Interface mutations in an antibody Fv directed at a DUF1330 protein

The starting design was an antibody Fv whose heavy chain (HC) and light chain (LC) sat together on a mostly helical surface of a DUF1330 domain-containing protein from Pseudomonadota. All structures and outcomes here were computed, and none was measured in an assay.

Target sequence: MPKGYIIGHITVHDPEAYQEYVDRDTPILEGMGGRFIVRGGASETPEGRCEDRHVVIEFPSYEAARAAYNDPAYQQVAEIRKRTATSVITLVEGT

Starting design: VH: QVQLVQSGAEVKKPGSSVKVSCKASGGTLSNVFFHWVRQAPGQGLEWIGRIYLEKGETNYNQKFKGRATITADKSTSTAYMELSSLRSEDTAVYYCARNDYDSGKFRQYWGQGTLVTVSS VL: QIQLTQSPSSLSASVGDRVTITCSASSSVSLVYWYQQKPGKAPKAWIYYTDSLQSGVPSRFSGSGSGTDYTLTISSLQPEDFATYYCQQYYNGIYTFGGGTKVEIK

Predicted complex (target, then binder):
């Protein structure tokens, strides 16, 4: 079965306030079947341009990833991320 | 269990500076922020600023920009707050607080406070 | 900077009363924190992230709110609850405290 993914590319402007988002988003997203497989690890961008922090969250399906992103409790918490960081969020089905 | 121990009380003259220390015993060194808060006698709490221990990045209450300097020493897990050009209205108890973030849990620790008295 | 107006500035209530303290921001914020402070002591974190109780805080305490208006509620006041309570908010790297609410037992 194909997994689903939430992929984030993020530049954090206020690291303490961003940590509050991390603390609140983690139990919500994990509670909906998410597993963080990349979370701010060492990275480089050898071609093109991208925000410098990368997050990949794996879900049981693409539909599960979409449901998690659109969840009202998550979206309320996501307002913290939007105020404290610049982000590009992509929902994608795996192979 | 994290404990914060602050430096002792100080008596200062107007126009001088004070530097208060806050040493943490225990705890981690990542995702840690030290905050400085003061309380004048009979008054409420006033946030001075913070430092991100890992990277040394600071933010200040605009009221104290130019007078307050917050630093930290990672090797000793110690934060410092220096306030310059002291005035009598700077008489207060100065607290450090340490915010530790751990996946879905927020923990905060407070020092015992340091009385700074500014008098002629 | 966002200003927080905390009301009332003081109140007297009896054991068993429901007590509500409000915290109003000059513009919208995401989260508010609450602190308890007893005379001669450092403040204690009480409620974080608007509605999460710090470890050891009795379940008679609750927090709620959104936008500009936030509350701390004590469902049945107990003798150990008289203290001063402060709200605190964050916006753009800057934290501010409300003016405090002193709760006294009648």
């Amino acid at each position: 079965m194909p997994k689903g993914y939430i992929i984030g590319h993020i530049t954090v402007h206020d690291p303490e306030a961003y940590q509050e988002y991390v603390d609140r988003d983690t139990p919500i997203l994990e509670g909906m079947g998410g597993r963080f497989i990349v979370r701010g690890g060492a990275s480089e961008t050898p071609e093109g341009r991208c925000e410098d922090r990368h997050v990949v969250i794996e879900f049981p399906s693409y539909e599960a990833a979409r449901a998690a992103y659109n969840d009202p409790a998550y979206q309320q918490v996501a307002e913290i991320r939007k105020r404290t960081a610049t982000s590009v969020i992509t929902l994608v089905e795996g192979t | 269990q994290v404990q914060l121990v602050q430096s002792g009380a100080e008596v200062k003259k107007p126009g001088s500076s004070v530097k208060v220390s806050c040493k943490a015993s225990g705890g981690t060194l990542s995702n840690v922020f030290f905050h400085w808060v003061r309380q004048a006698p009979g008054q409420g709490l006033e946030w001075i600023g913070r430092i991100y221990l890992e990277k040394g990045e600071t933010n200040y209450n605009q009221k104290f920009k130019g007078r307050a300097t917050i630093t930290a020493d990672k090797s000793t897990s110690t934060a410092y707050m220096e306030l310059s050009s002291l005035r009598s209205e700077d008489t207060a108890v100065y607290y450090c607080a340490r915010n530790d973030y751990d996946s879905g849990k927020f923990r905060q620790y407070w020092g015992q406070g340091t009385l700074v008295t500014v008098s002629s | 900077q966002i200003q927080l107006t905390q009301s009332p500035s003081s109140l007297s209530a009896s054991v068993g009363d429901r007590v509500t303290i409000t915290c109003s921001a000059s513009s919208s914020v995401s989260l508010v924190y609450w602190y308890q402070q007893k005379p001669g002591k450092a403040p204690k974190a009480w409620i974080y992230y608007t509605d999460s109780l710090q470890s050891g805080v009795p379940s008679r305490f609750s927090g709620s709110g959104s936008g500009t208006d936030y509350t701390l509620t004590i469902s049945s006041l107990q003798p150990e609850d008289f203290a001063t309570y402060y709200c605190q908010q964050y916006y753009n790297g800057i934290y501010t405290f409300g003016g405090g609410t002193k709760v006294e037992i009648k």

Numbering is sequential along each chain, and residues without an HC or LC prefix belong to the target. In the starting model, target E16 formed a salt bridge with HC R50 and hydrogen bonds with HC H35, HC N99 and HC Y101. HC F33 lay against P15 and E16, and HC Y52 against P15. The light chain covered target residues from D14 to R24. Each mutant was made from, and compared with, the best design so far, termed the baseline.

With HC G104->Y, predicted binding suffered severely. The glycine, in CDR-H3, had only grazed target D23 and P27, and the mutant could not be placed reliably on the target. A rigid aromatic ring may have been hard to accommodate so close to the target surface, and glycine was retained.

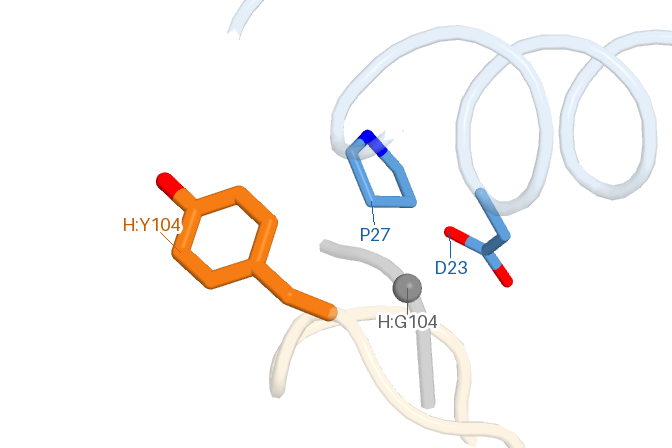
HC G104->Y is overlaid on the baseline pose near D23 and P27, with the old residue gray, the new one orange and target residues blue. The close-ups each come from a single predicted structure, whose polar contacts are dashed; the text counts only contacts that most of the models share.

Taken on its own, LC Y95->A appeared to disfavor binding in the model. This CDR-L3 tyrosine had rested against target E16, and no dependable pose was obtained without it. Alanine probably left one side of the glutamate uncovered, and the baseline stood.

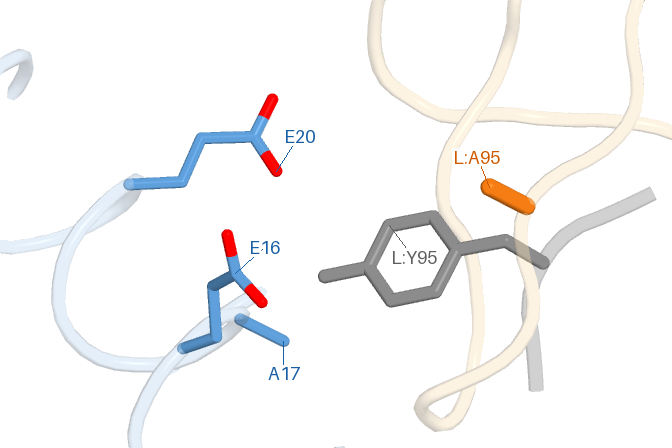
LC Y95->A is shown with target E16, A17 and E20.

The LC Y49->E mutant was predicted to bind much less strongly and was discarded. The CDR-L2 tyrosine had packed against target E20 and D23, with a hydrogen bond to D23 and a backbone hydrogen bond to R24. The mutant's placement was uncertain, but removing the ring and bringing a negative charge up to an acidic patch were both plausible costs.

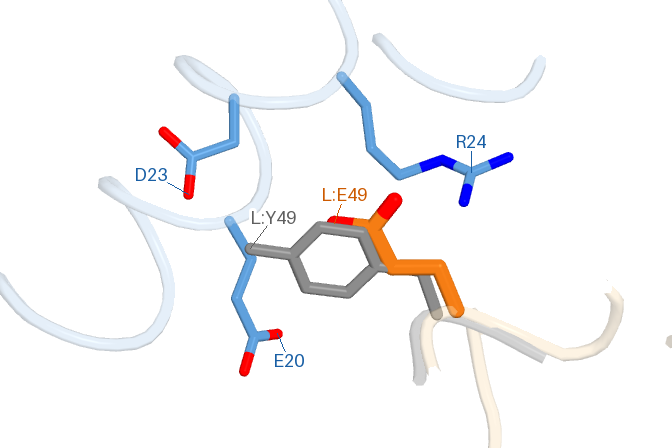
LC Y49->E is overlaid on the baseline pose beside target E20, D23 and R24.

LC L31->S seemed to help predicted binding. In CDR-L1, leucine had merely leaned on target E20, whereas serine formed a hydrogen bond with it. A small hydroxyl side chain likely suited the carboxylate better than a hydrocarbon did. The gain came even though R24 lost its salt bridge with LC D51 and its backbone hydrogen bond with LC Y49. This mutant became the baseline.

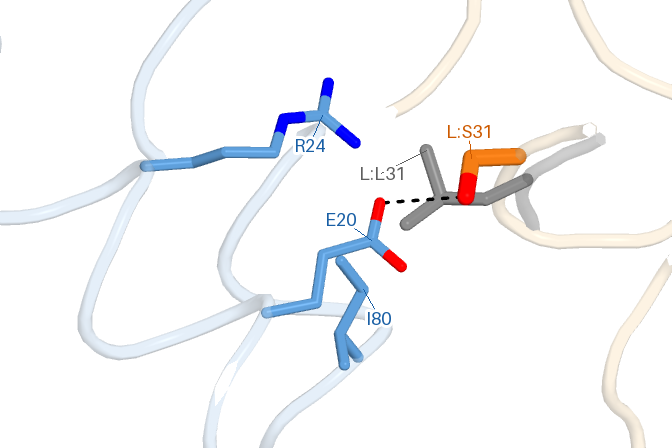
LC L31->S is shown with target E20, R24 and I80.

In the case of HC L53->P, computed binding was essentially unaffected. Neither residue made lasting contact with the target from this CDR-H2 position, which may explain why even proline was tolerated. The mutation was not kept.

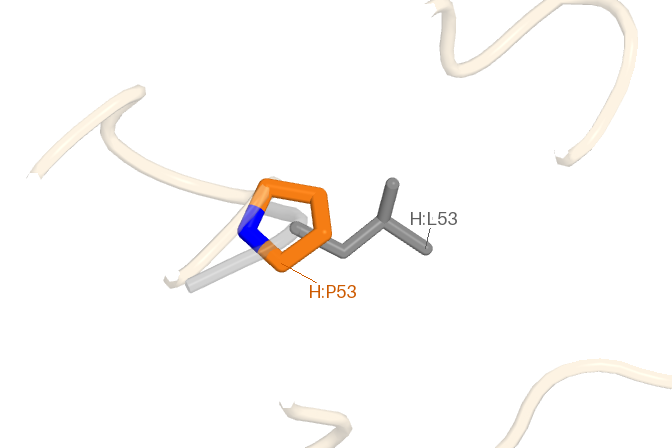
HC L53->P is shown with no target residue near enough to draw.

Taken together, HC K105->N, LC S30->F and LC Y91->W appeared neutral for predicted binding. HC N105 gave up a marginal contact with target D23, and LC W91 lay against R83 as the tyrosine had. LC S30 had touched I80 and hydrogen-bonded to R83, while phenylalanine spread across I80, R83 and T84. Broader packing may have offset the lost hydrogen bond, though the effects were not separated. None of the mutations was carried forward.

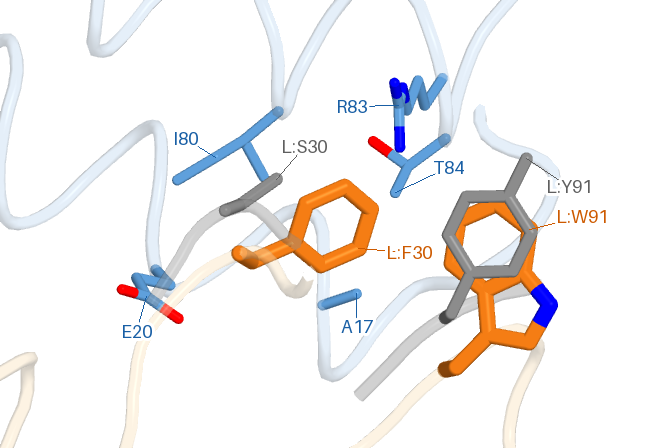
LC S30->F and LC Y91->W are shown with target A17, E20, I80, R83 and T84.

The HC F33->H mutant was expected to bind far less strongly and was set aside. Histidine at this CDR-H1 position kept the contact with target E16 but lost that with P15. Elsewhere, HC R50 lost a salt bridge it made to D14 in the baseline, and LC Y49 exchanged packing against R24 for a backbone hydrogen bond. Aromatic faces pair well with proline rings, and the smaller, more polar imidazole was probably a poorer partner.

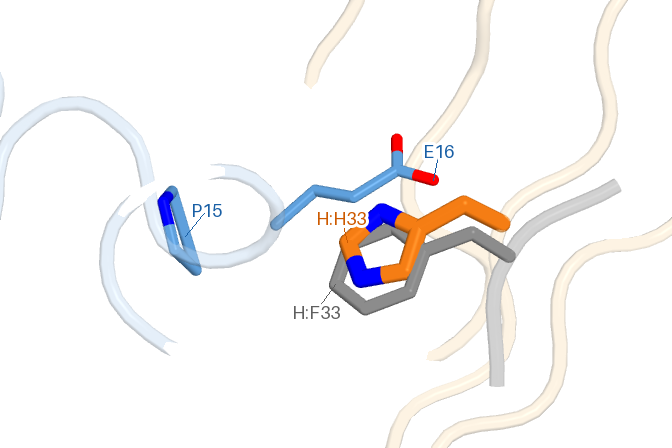
HC F33->H is shown with target P15 and E16.

LC S31->F seemed to hurt modelled binding. The hydrogen bond to target E20 disappeared, the ring settled against A17, and the pose shifted. Among other rearrangements, LC D51 and LC Y49 recovered their polar contacts with R24, while HC R50 lost its bridge to D14 and HC H35 its packing against E16. The new contacts apparently did not repay the losses, so serine stayed.

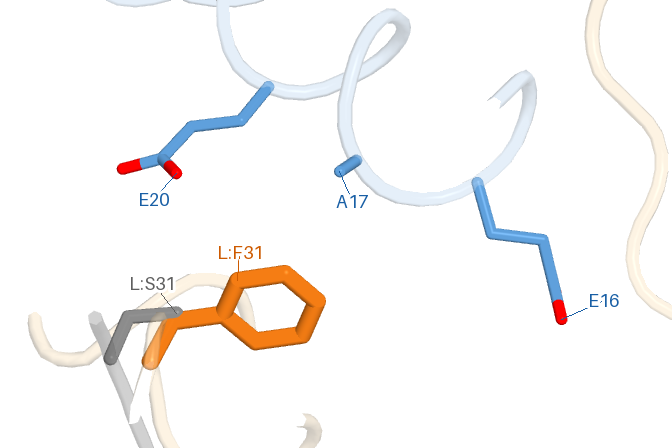
LC S31->F is shown near target E16, A17 and E20, with the baseline binder overlaid on the new pose.

With HC F33->K, predicted binding fell sharply, and the baseline was unchanged. No reliable pose remained once the ring against target P15 and E16 was removed. Although lysine could in principle pair with E16, the result suggested that a flat nonpolar surface mattered more here than a complementary charge.

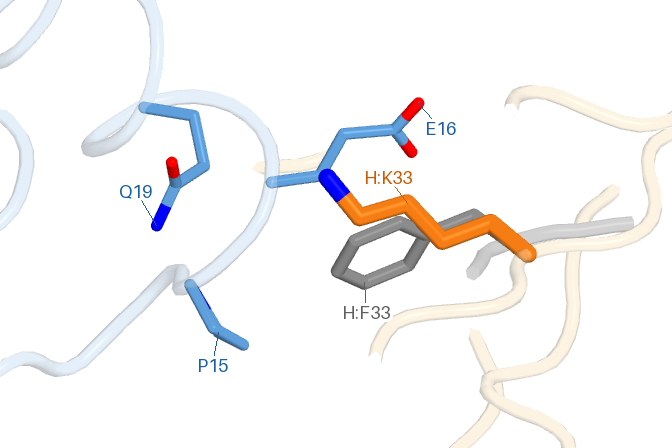
HC F33->K is overlaid on the baseline pose beside target P15, E16 and Q19.

By itself, HC G104->K appeared to leave computed binding about the same. Lysine preserved the backbone hydrogen bond that glycine now made to target D23, packed against T26 and formed a salt bridge with E30. HC S103 gained a backbone hydrogen bond to T26, but HC D102 came close to the like-charged D23, perhaps cancelling the benefit. The position could thus accept a long, flexible side chain, although lysine was not adopted.

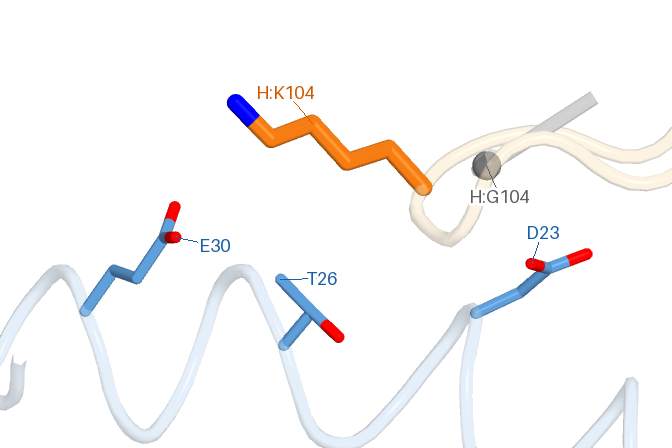
HC G104->K is shown with target D23, T26 and E30.

The mutant combining HC L29->F, HC Y52->D and HC S103->T was predicted to bind less strongly and was dropped. HC position 29 had no stable target contact before or after, and HC T103 traded a faint contact with D23 for packing against T26. HC D52 scarcely reached P15, on which the tyrosine had rested. Uncovering the proline was a plausible cause, but no single mutant tested it.

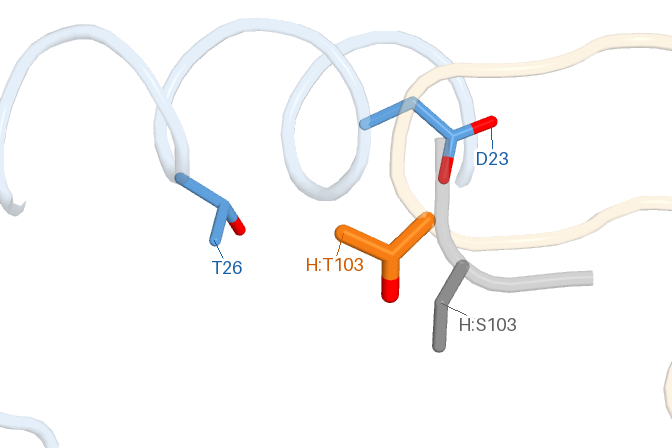
HC S103->T is shown with target D23 and T26.

HC F33->L seemed to hurt predicted binding badly, and the model found no convincing placement for the mutant. Leucine is nonpolar but lacks the flat ring that had covered target P15 and E16. Alongside the histidine and lysine results, this implied a need for both the shape and the hydrophobicity of phenylalanine, which was retained.

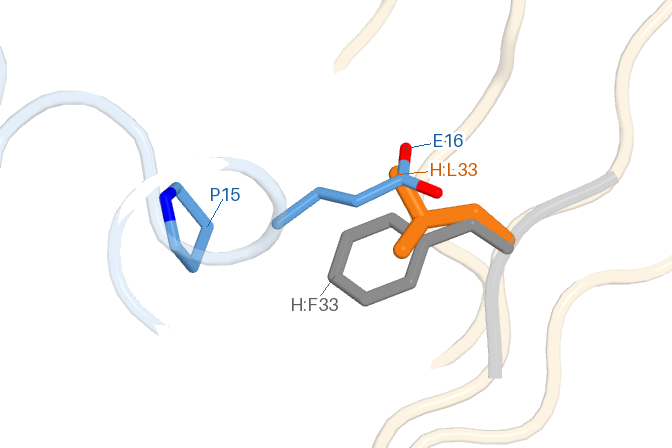
HC F33->L is overlaid on the baseline pose beside target P15 and E16.

With LC S30->Y, LC Y49->K and LC Y95->P, modelled binding suffered. The pose shifted, and LC Y30 met target D23 and R24 where serine had met I80 and R83. LC K49 made a salt bridge to D23 but lacked the tyrosine's packing along the helix, and LC P95 lost a hydrogen bond to E16. The contacts of LC S31 with E20, LC Y90 with A17 and LC G93 with D14 also lapsed. No one mutation could be blamed, and none was kept.

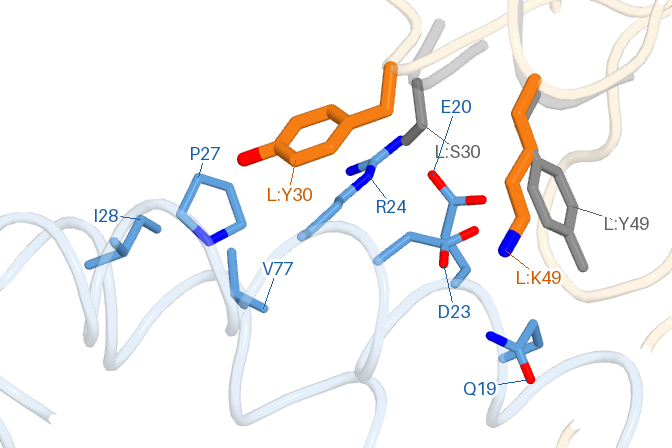
LC S30->Y and LC Y49->K are shown near target residues including E20, D23 and R24, with the baseline binder overlaid on the new pose.

Taken alone, LC Y49->T appeared to disfavor predicted binding strongly. Threonine still touched target E20 and R24 but neither packed against D23 nor hydrogen-bonded to it, and LC G93 lost its backbone hydrogen bond to D14. Because a neutral replacement fared poorly, as glutamate had, the reach of the tyrosine's ring and hydroxyl probably mattered apart from any charge effect. Tyrosine remained.

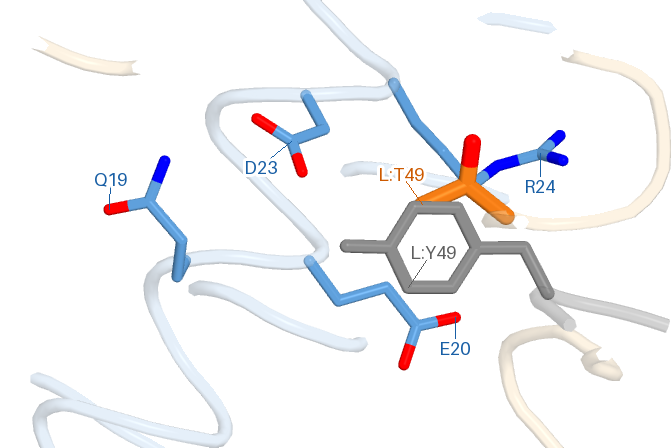
LC Y49->T is shown with target Q19, E20, D23 and R24.

The HC H35->N mutant was computed to bind much less strongly and was rejected. Histidine had both hydrogen-bonded to target E16 and packed against it, whereas asparagine made no persistent contact. LC Y95 gained packing against E16, and LC G93 lost its bond to D14. Asparagine can donate hydrogen bonds too, but was presumably too short to do so here.

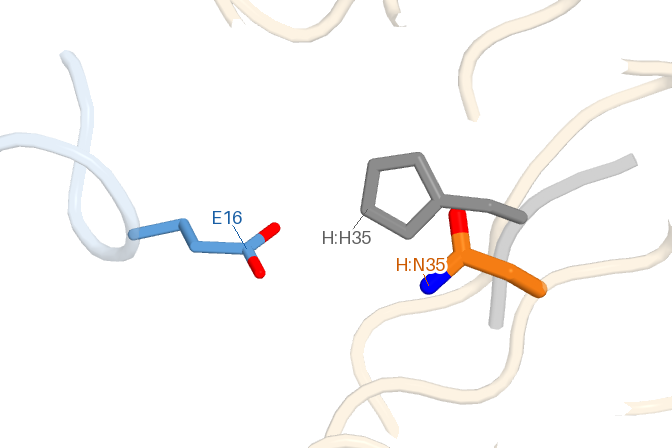
HC H35->N is shown with target E16.

HC D102->S, HC F106->L and LC G93->T together seemed to help predicted binding greatly. HC position 102 had no steady contact in either form, and HC L106 only brushed target D23. LC T93 packed against D14 in place of glycine's backbone hydrogen bond, and LC Y90 gained packing against E20. These modest changes did not readily explain so large a gain. Removing a negative charge near an acidic surface may have contributed, but no mutation was tested alone. All three entered the baseline.

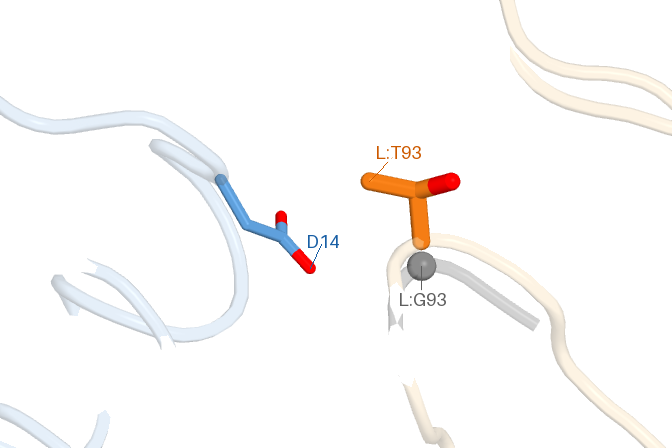
LC G93->T is shown with target D14.

In the case of HC F33->L, HC R50->K and HC Y101->F, expected binding dropped steeply, and no trustworthy pose emerged. Besides the ring over target P15, the mutant lacked the guanidinium that had bridged D14 and E16 and the hydroxyl of a tyrosine that had hydrogen-bonded to E16. HC F33->L alone had been very damaging in the previous baseline, so the cost of the other two remained unknown. The set was discarded.

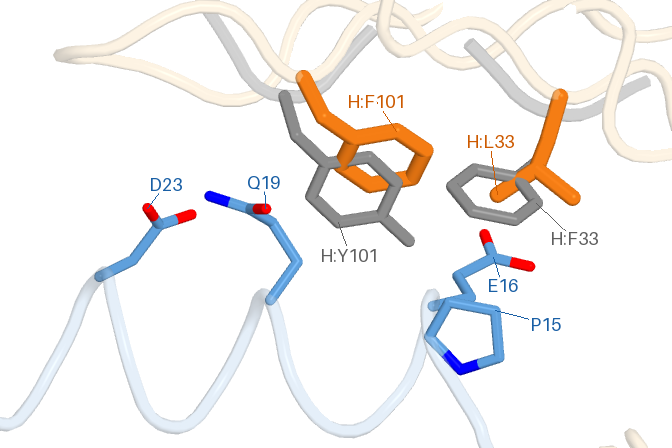
HC Y101->F and HC F33->L are overlaid on the baseline pose beside target P15, E16, Q19 and D23.

On its own, LC S31->I appeared to disfavor modelled binding heavily and was not kept. Isoleucine pressed against target E20 without the serine's hydrogen bond, and LC Y33 and LC Y90 lost their hydrogen bonds to E20 as well. The polar contacts of LC Y49 and LC D51 with R24 returned, and LC Y90 bonded to D14. A branched nonpolar side chain seemingly disrupted the wider network around E20.

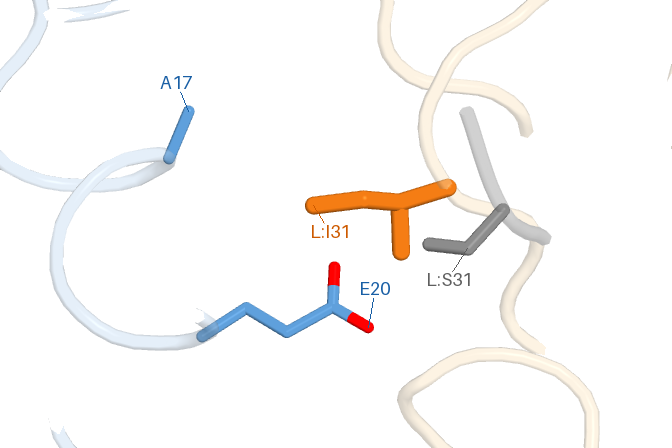
LC S31->I is shown near target A17 and E20, with the baseline binder overlaid on the new pose.

The best design overall carried LC L31->S, HC D102->S, HC F106->L and LC G93->T. Its interface was modelled with confidence, and it was predicted to bind far better than the starting design.

Final design: VH: QVQLVQSGAEVKKPGSSVKVSCKASGGTLSNVFFHWVRQAPGQGLEWIGRIYLEKGETNYNQKFKGRATITADKSTSTAYMELSSLRSEDTAVYYCARNDYSSGKLRQYWGQGTLVTVSS VL: QIQLTQSPSSLSASVGDRVTITCSASSSVSSVYWYQQKPGKAPKAWIYYTDSLQSGVPSRFSGSGSGTDYTLTISSLQPEDFATYYCQQYYNTIYTFGGGTKVEIK

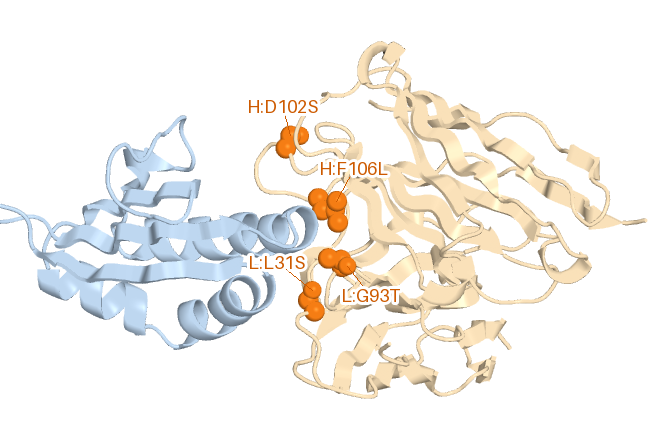
The final complex is shown with the target pale blue, the binder pale orange and the side chains that differ from the start as orange spheres.

Overall, the predictions favored a binder that surrounded the target's acidic side chains with hydrogen-bond donors and flanked them with aromatic rings. Target E16 was held by HC H35, HC N99, HC Y101 and LC Y95, with HC R50 supplying a positive charge to both E16 and D14. The adjacent P15 called for phenylalanine at HC 33 and was also covered by HC Y52. E20 was best served by a small hydroxyl residue at LC 31, supported by LC Y33 and LC Y90, and D23 by tyrosine at LC 49. HC S102, HC L106 and LC T93 were favored as a set, while HC 53 and the light-chain edge near I80 and R83 tolerated the changes tried.

The predictions argued against replacing HC F33 or LC Y49, shortening HC H35 or LC Y95, and placing a bulky nonpolar residue at LC 31 or tyrosine at HC 104. Added salt bridges to R24, D23 or E30 never came with a net predicted gain, and preserving the contacts around P15, E16 and E20 appeared to matter more.